The target is a bacterial DUF3224 domain-containing protein.

Target sequence: MGKSEATGTFEVRLTPAESGDGPIGTLSIDKTFQGDLQGTSVGQMLAFRTPVEGSAGYVAMERVTGTLAGRHGSFTLQHNGLMDRGAPSLAVVVVPDSGTDGLSGLTGTMEIIVSPGRHDYCFHYGLPA

Starting antibody Fv, numbered sequentially along each chain: VH: EVQLVESGGGLVQPGGSLRLSCSASGFTFSNYFMHWVRQVPGKGLVWISFTNWNGGRTAYADSVRGRFIISRDNAKNTLYLEMNNLRGEDTAVYYCARDLPALSDWGQGTLVTVSS VL: DIQLTQSPDSLAVSLGERATINCKSSQSYSTENFGKLVPNWYQQRPGQPPRLLIHWDTRRHSGVPDRFSGSGFGTDFTLTITSLQAEDVAIYYCQQNGIDSMTFGQGTKLEIK

A model of the two together, with the target as the first chain:
């Protein structure tokens, strides 16, 4: 099993669900990935924002279809994110056995680096030989 | 290996136009954002413009907006900068650069001199 | 847009000693998307194009010696060069992305004392 790192950027659109009216927000996710991972994703987010500035949480699932290391396929990312008065804690992981086709057996974790006007990623992944 | 080669610089009169090219090789050009950055000889780096991977999103520094046009031809692995209504303050070395995760790869630069 | 101010404008450091270059941002960002400032650092040796040293605040780019390191908090960021070598004579720039823009600091010239 090889260990590798893919870096790049993504553009994201978060769209609130039309029927969501409770205190927990429901949003759809649409991403376009560029760089070492090239592809798109669709997914859903549940989010909750507290009245304390900088304190919020979210969970999400997104299905990525694309190309990584010359291999084409799909896989699923699971997000668990918290912000505690501005201090972030984020885990983004590949759902076990979610890879298909050329990405069958994919494992990994993704770091997301958010700065003004940009979302960068660093994807630490493994693929079977 | 990643290579970026700028061309098209030269001497031009104020009010004139010039088109710069940046030929890319050693990577899948259409996967990356691309930038132009300039540097007046003896001075610091100044960002000029970027384009996303397909040309659908572009942005410009205030000093060049409306005069410069960034574009790309992914079939030819080439980035362009069309420079119009050139002024003396546009005299600089122009670099193209690849964005991943920052400006990770730079060309050697091409000199543009705006002088009468 | 974000403005970056480097200090000092120039410095001279003896071979084998430590050099410290500071970069201060005009703004601090905390976004709903768990973001922060993560400036990058570039080296430009005389007569050469810039070279990426550090990205995302602290991460060394491939092929950069471990004597280069980045750190920062809030609006204050630092490039540190330990065991200074002759080939480190260059101008150093910090850089930060803004919304549909990019900003460089004015540069810091490093010389051998």

All structures and binding effects described here are predicted by computation, and none has been measured.

## Variant 1

What does heavy Y32→D / light G98→V do to the starting design?

Prediction: It underperforms in silico. Heavy Y32 rests against target G35 and hydrogen-bonds to target D36, whereas aspartate keeps no lasting contact, plausibly because it is shorter and shares D36's charge. Light V98 settles against target P116, but hydrogen bonds from heavy N31 to target G35 and light W56 to target D120 disappear. The starting design stays.

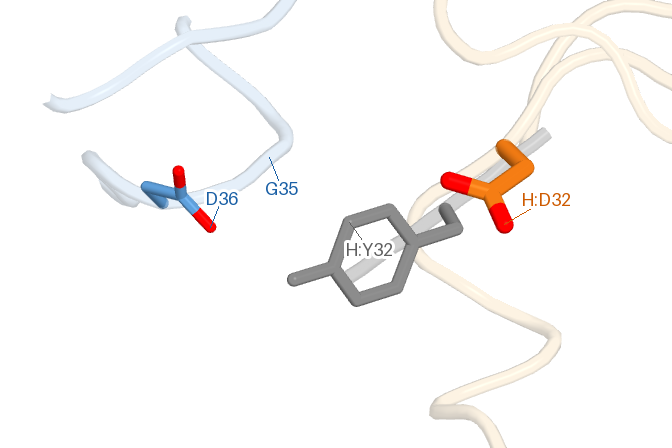
Heavy Y32→D near target G35 and D36, with the old side chain gray, the new one orange and target residues blue. Each close-up shows one of several predicted models, with close polar atoms joined by dashes; only those that persist from model to model count as bonds in the text.

## Variant 2

How does heavy F33→D / light G98→S / light I99→K fare?

Prediction: The set is expected to be harmless, but offers no gain and is not kept. Heavy position 33 goes from lying against target T9 to grazing it, while light K99 adds a backbone hydrogen bond to target P116. Light S98, like glycine, only brushes that loop. The loss and gain may cancel.

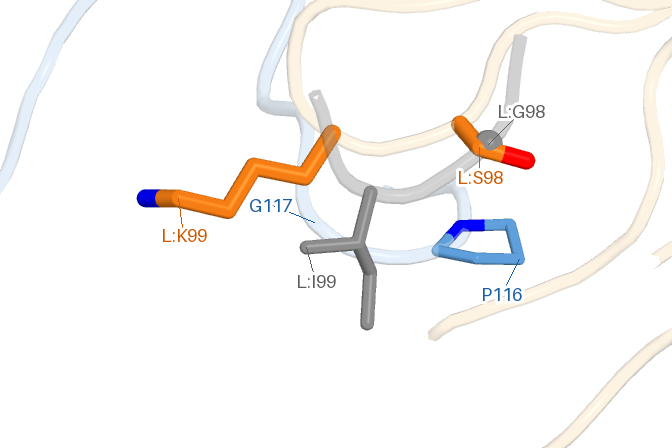
Light I99→K and G98→S beside target P116 and G117.

## Variant 3

What follows from heavy R57→Y / light N97→D?

Prediction: The variant ties with the starting design in silico and is set aside. Heavy position 57 trades its salt bridge with target E11 for contact with target G117, and light position 97 moves from target R118 to S115 and P116. The whole antibody shifts, so new contacts around that loop may offset those that heavy N31 and Y32 lose at target G35.

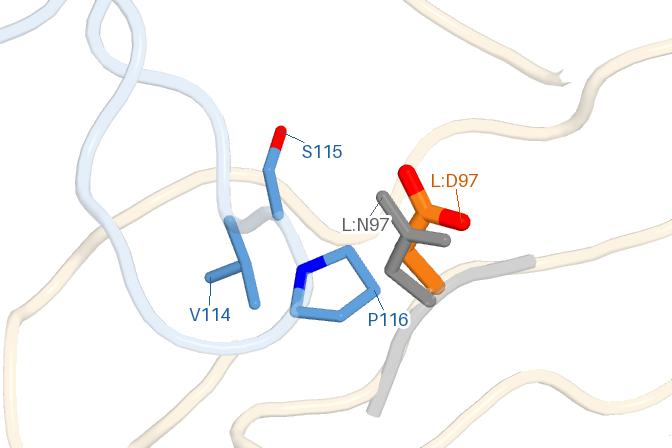
Light N97→D with target V114, S115 and P116, the old binder laid onto the new pose.

## Variant 4

What is the effect of heavy S30→Q / heavy Y32→N / light K36→F?

Prediction: This combination is predicted to be very harmful and is dropped. No reliable binding arrangement emerges, so new contacts cannot be read. Heavy S30 only skims target Q34, and light K36 bonds to target V114 through its backbone. Losing heavy Y32's hold on target G35 and D36 is a plausible cause, as in variant 1.

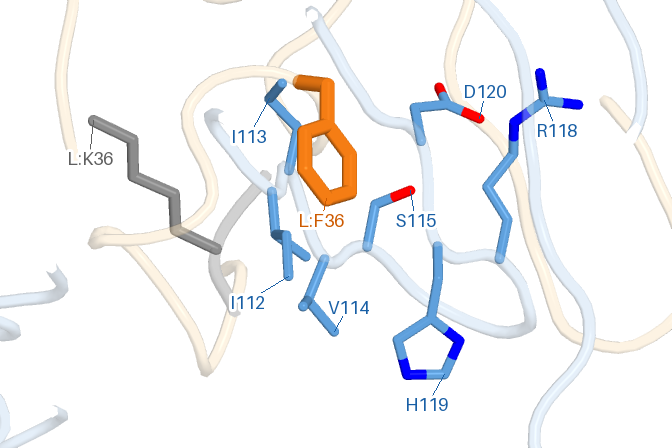
Light K36→F laid onto the earlier design's pose, near target I113, V114 and S115.

## Variant 5

How does heavy S30→A / light Y29→E compare with the starting design?

Prediction: It underperforms in silico and is not carried forward. Heavy position 30 gives up a faint touch on target Q34. Light E29 reaches target P116, where tyrosine has no persistent contact, and heavy L100 gains contact with target T9. These changes do not explain the decline.

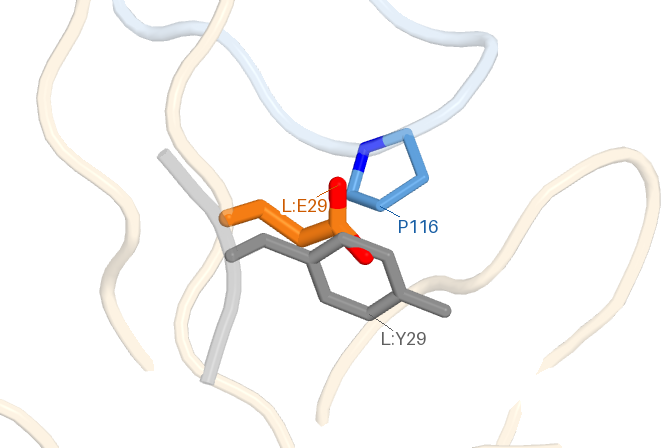
Light Y29→E beside target P116.

## Variant 6

What happens with heavy F33→Y / light K36→R?

Prediction: The pair is predicted to be helpful, giving the best design so far. Heavy Y33 stays against target T9 and adds a hydrogen bond to target E11, which phenylalanine, lacking a hydroxyl, cannot offer. Light R36 preserves the backbone bond to target V114. Elsewhere, light Y29 gains target S115 and light I99 loses target G117. The new bond may contribute, but neither mutation is tested alone.

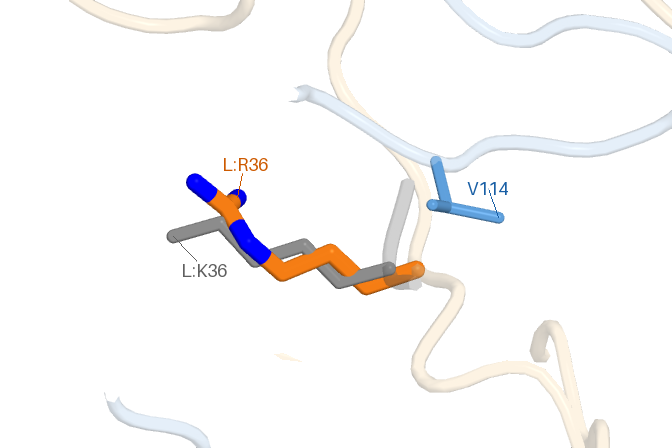
Light K36→R beside target V114.

## Variant 7

Starting from variant 6, what does light N97→I / light G98→D do?

Prediction: The result underperforms in silico, so variant 6 stays. Light I97 keeps the contact with target R118 and adds S115, while light D98 merely grazes target P116. Meanwhile, light L37 loses target P116 and heavy N31 loses target Q38. Replacing a flexible glycine may reshape CDR-L3, although serine is tolerated there in variant 2.

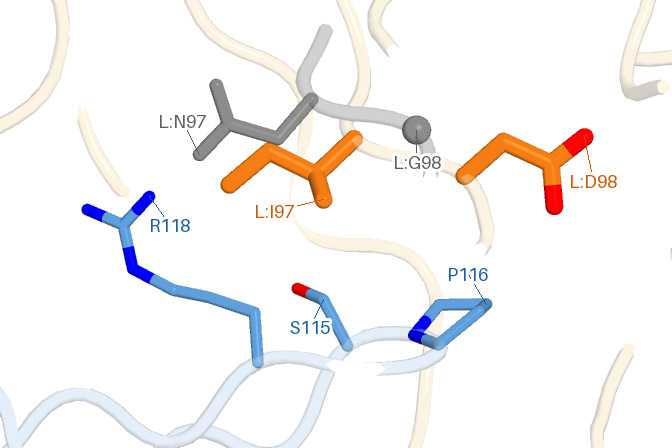
Light N97→I and G98→D near target S115, P116 and R118.

## Variant 8

How does light Y29→K / light R36→Q / light R59→W fare?

Prediction: It underperforms severely in silico and is discarded, with no dependable placement on the target. In variant 6, light Y29 lies against target S115 and P116, light R36 bonds to the backbone of target V114, and light R59 forms a salt bridge with target E111. Uncharged tryptophan cannot supply that bridge, which is one possible cause.

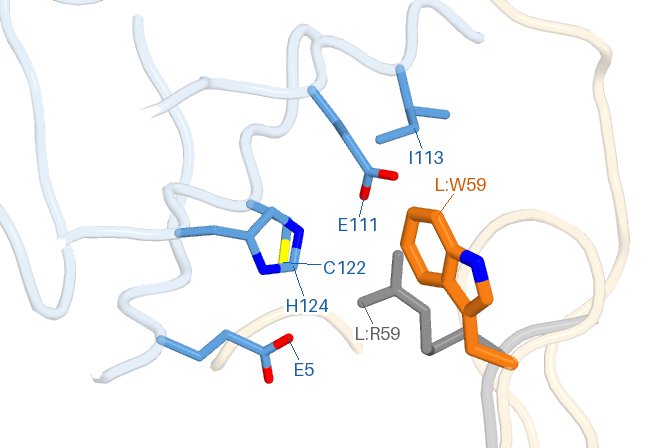
Light R59→W laid onto the earlier design's pose, near target E5, E111 and I113.

## Variant 9

What comes of heavy P101→D / light G98→V / light I99→V?

Prediction: These mutations are expected to do great harm and are not kept. The modelled complex becomes too uncertain to interpret. Beforehand, heavy P101 sits against target T7, light I99 against target P116, and light G98 at the edge of the same loop. Removing a rigid proline while restricting a glycine could disturb both CDR3 loops.

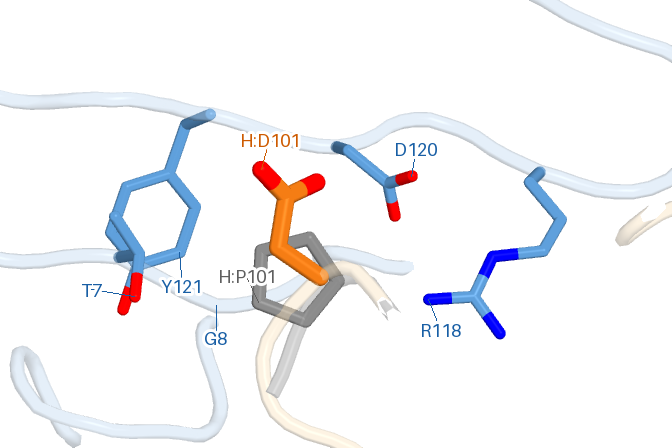
Heavy P101→D laid onto the earlier design's pose, near target T7, R118 and D120.

## Variant 10

What does heavy L100→K / light D57→S / light I99→K change?

Prediction: It outperforms variant 6 in silico and becomes the best design so far. Heavy L100 simply leans on target T7, whereas lysine hydrogen-bonds to T7 and forms a salt bridge with target D36. A long, positive side chain seems to suit this polar, acidic spot, though the mutations share the credit. Light position 57 has no sustained contact either way, light K99 only brushes target P116 and G117, and heavy Y33 loses target T9.

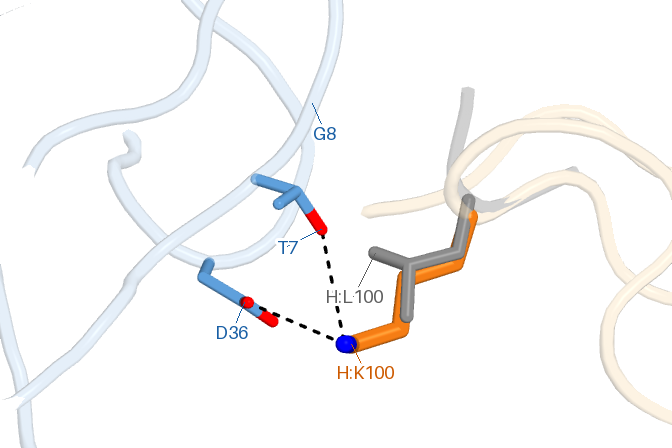
Heavy L100→K with target T7, G8 and D36.

## Variant 11

Starting from variant 10, how does light E32→H / light W56→I / light R59→K fare?

Prediction: A large loss is predicted, with no trustworthy docking position, and variant 10 stays. Replacing light E32 removes a negative charge close to target E53. However, light W56 covers target I113, D120, Y121 and C122 and hydrogen-bonds to D120, while isoleucine is smaller and has no side-chain donor. Lysine at light 59 keeps the charge but may lack arginine's reach to target E111.

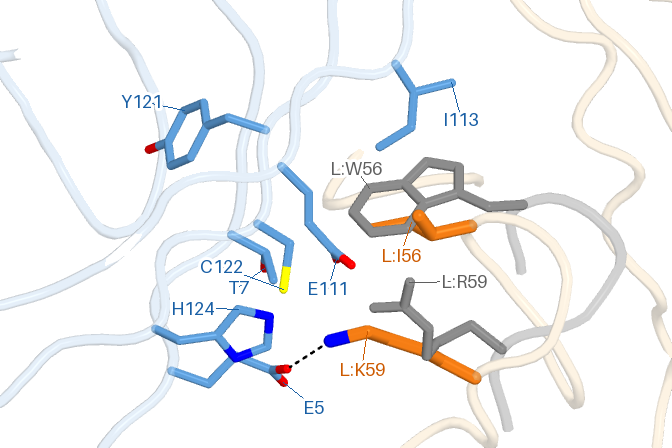
Light W56→I and R59→K near target E111, I113, Y121 and C122.

## Variant 12

What is the effect of heavy Y33→N / heavy N52→S / light T58→S?

Prediction: Together they are predicted to be helpful, and this is now the best design so far. Heavy position 33 gives up its hydrogen bond to target E11 and only skims T9 and Q34. Heavy position 52 loses a faint touch on target E11, and light position 58 makes no regular contact before or after.

The benefit may be indirect, with smaller side chains letting neighbours settle. Heavy W53 leaves target E11 and T32 and hydrogen-bonds to Q34, heavy R57 lies closer against target E11, and light K99 meets target G117.

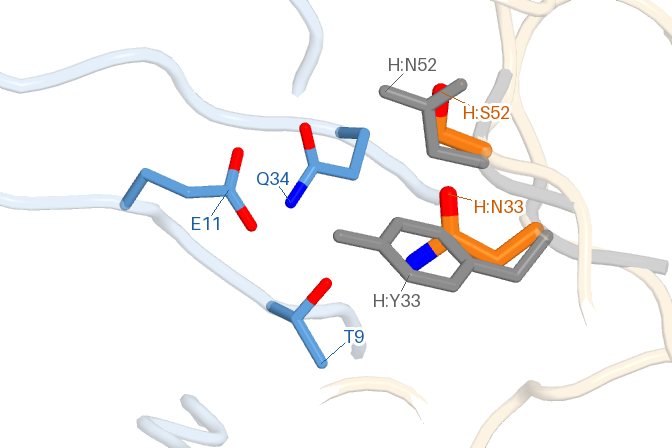
Heavy Y33→N and N52→S near target T9, E11 and Q34.

## Variant 13

Starting from variant 12, what does light T31→F / light F34→S / light R36→Y do?

Prediction: The computed outcome is essentially unchanged, so variant 12 stays. Light position 34 leaves target Y58, L82 and M83 for P116, but light F31 reaches target M83 and V114, which threonine does not. Light Y36 retains the backbone bond to target V114, touches P88 and hydrogen-bonds to the G86 backbone. The new rings may compensate for the one removed.

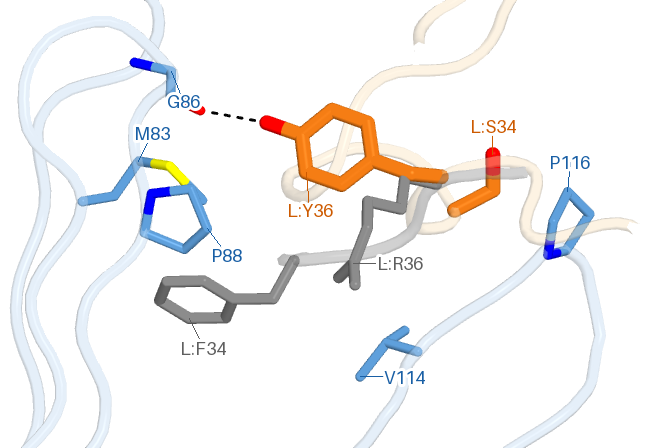
Light F34→S and R36→Y with target M83, G86, P88, V114 and P116, the old binder laid onto the new pose.

## Variant 14

How does light F34→V / light W56→V / light G98→M compare?

Prediction: It underperforms in silico and is not kept. Light V34 leaves target Y58, L82 and M83 for P116. Light V56 keeps only target I113, losing C122 and the hydrogen bond to D120, and heavy W53 loses its bond to target Q34. Light M98 and K99 gain contacts with target P116, apparently too little to replace the lost aromatic surface.

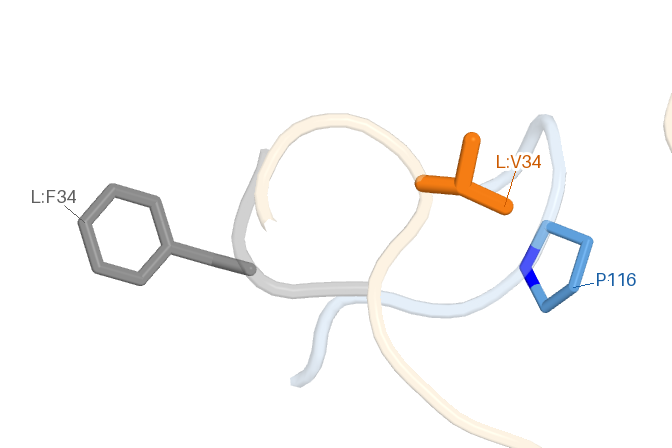
Light F34→V beside target P116, the old binder laid onto the new pose.

## What the predictions favor

Variant 12 is the best overall. It carries the mutations of variants 6, 10 and 12 and far outperforms the starting design in silico, with a confidently modelled interface.

Final sequence: VH: EVQLVESGGGLVQPGGSLRLSCSASGFTFSNYNMHWVRQVPGKGLVWISFTSWNGGRTAYADSVRGRFIISRDNAKNTLYLEMNNLRGEDTAVYYCARDKPALSDWGQGTLVTVSS VL: DIQLTQSPDSLAVSLGERATINCKSSQSYSTENFGRLVPNWYQQRPGQPPRLLIHWSSRRHSGVPDRFSGSGFGTDFTLTITSLQAEDVAIYYCQQNGKDSMTFGQGTKLEIK

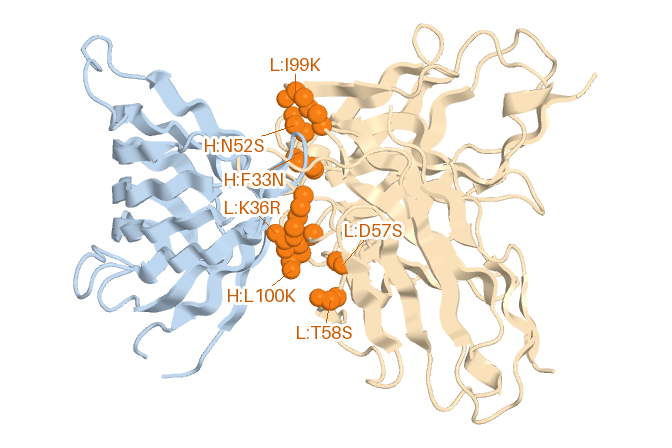
The final complex, with the target pale blue, the binder pale orange and side chains that differ from the start as orange spheres.

On the heavy chain, the predictions favor tyrosine at 32 against target G35 and D36, lysine at 100 bridging target T7 and D36, and tryptophan at 53 bonding to target Q34. Heavy N31 adds a backbone bond to target G35. Heavy R57 and D99 pair with target E11 and R118, although R57 can be replaced when the pose shifts. Heavy position 33 need not be aromatic.

On the light chain, they favor tryptophan at 56 over target I113, D120 and C122, arginine at 59 facing target E111, and an aromatic ring near target M83, here F34. Light position 36 binds target V114 through its backbone and accepts lysine, arginine or tyrosine in the combinations tried. Light E32 and N33 engage target R49, while light Y29, L37, N97 and K99 line the target's P116–R118 stretch.

Avoid shrinking heavy Y32 or light W56, replacing light R59 or heavy P101, charging light position 29, and putting anything larger than serine at light 98. Every variant with such a change underperforms in silico, though always with other mutations present, so each caution remains an inference.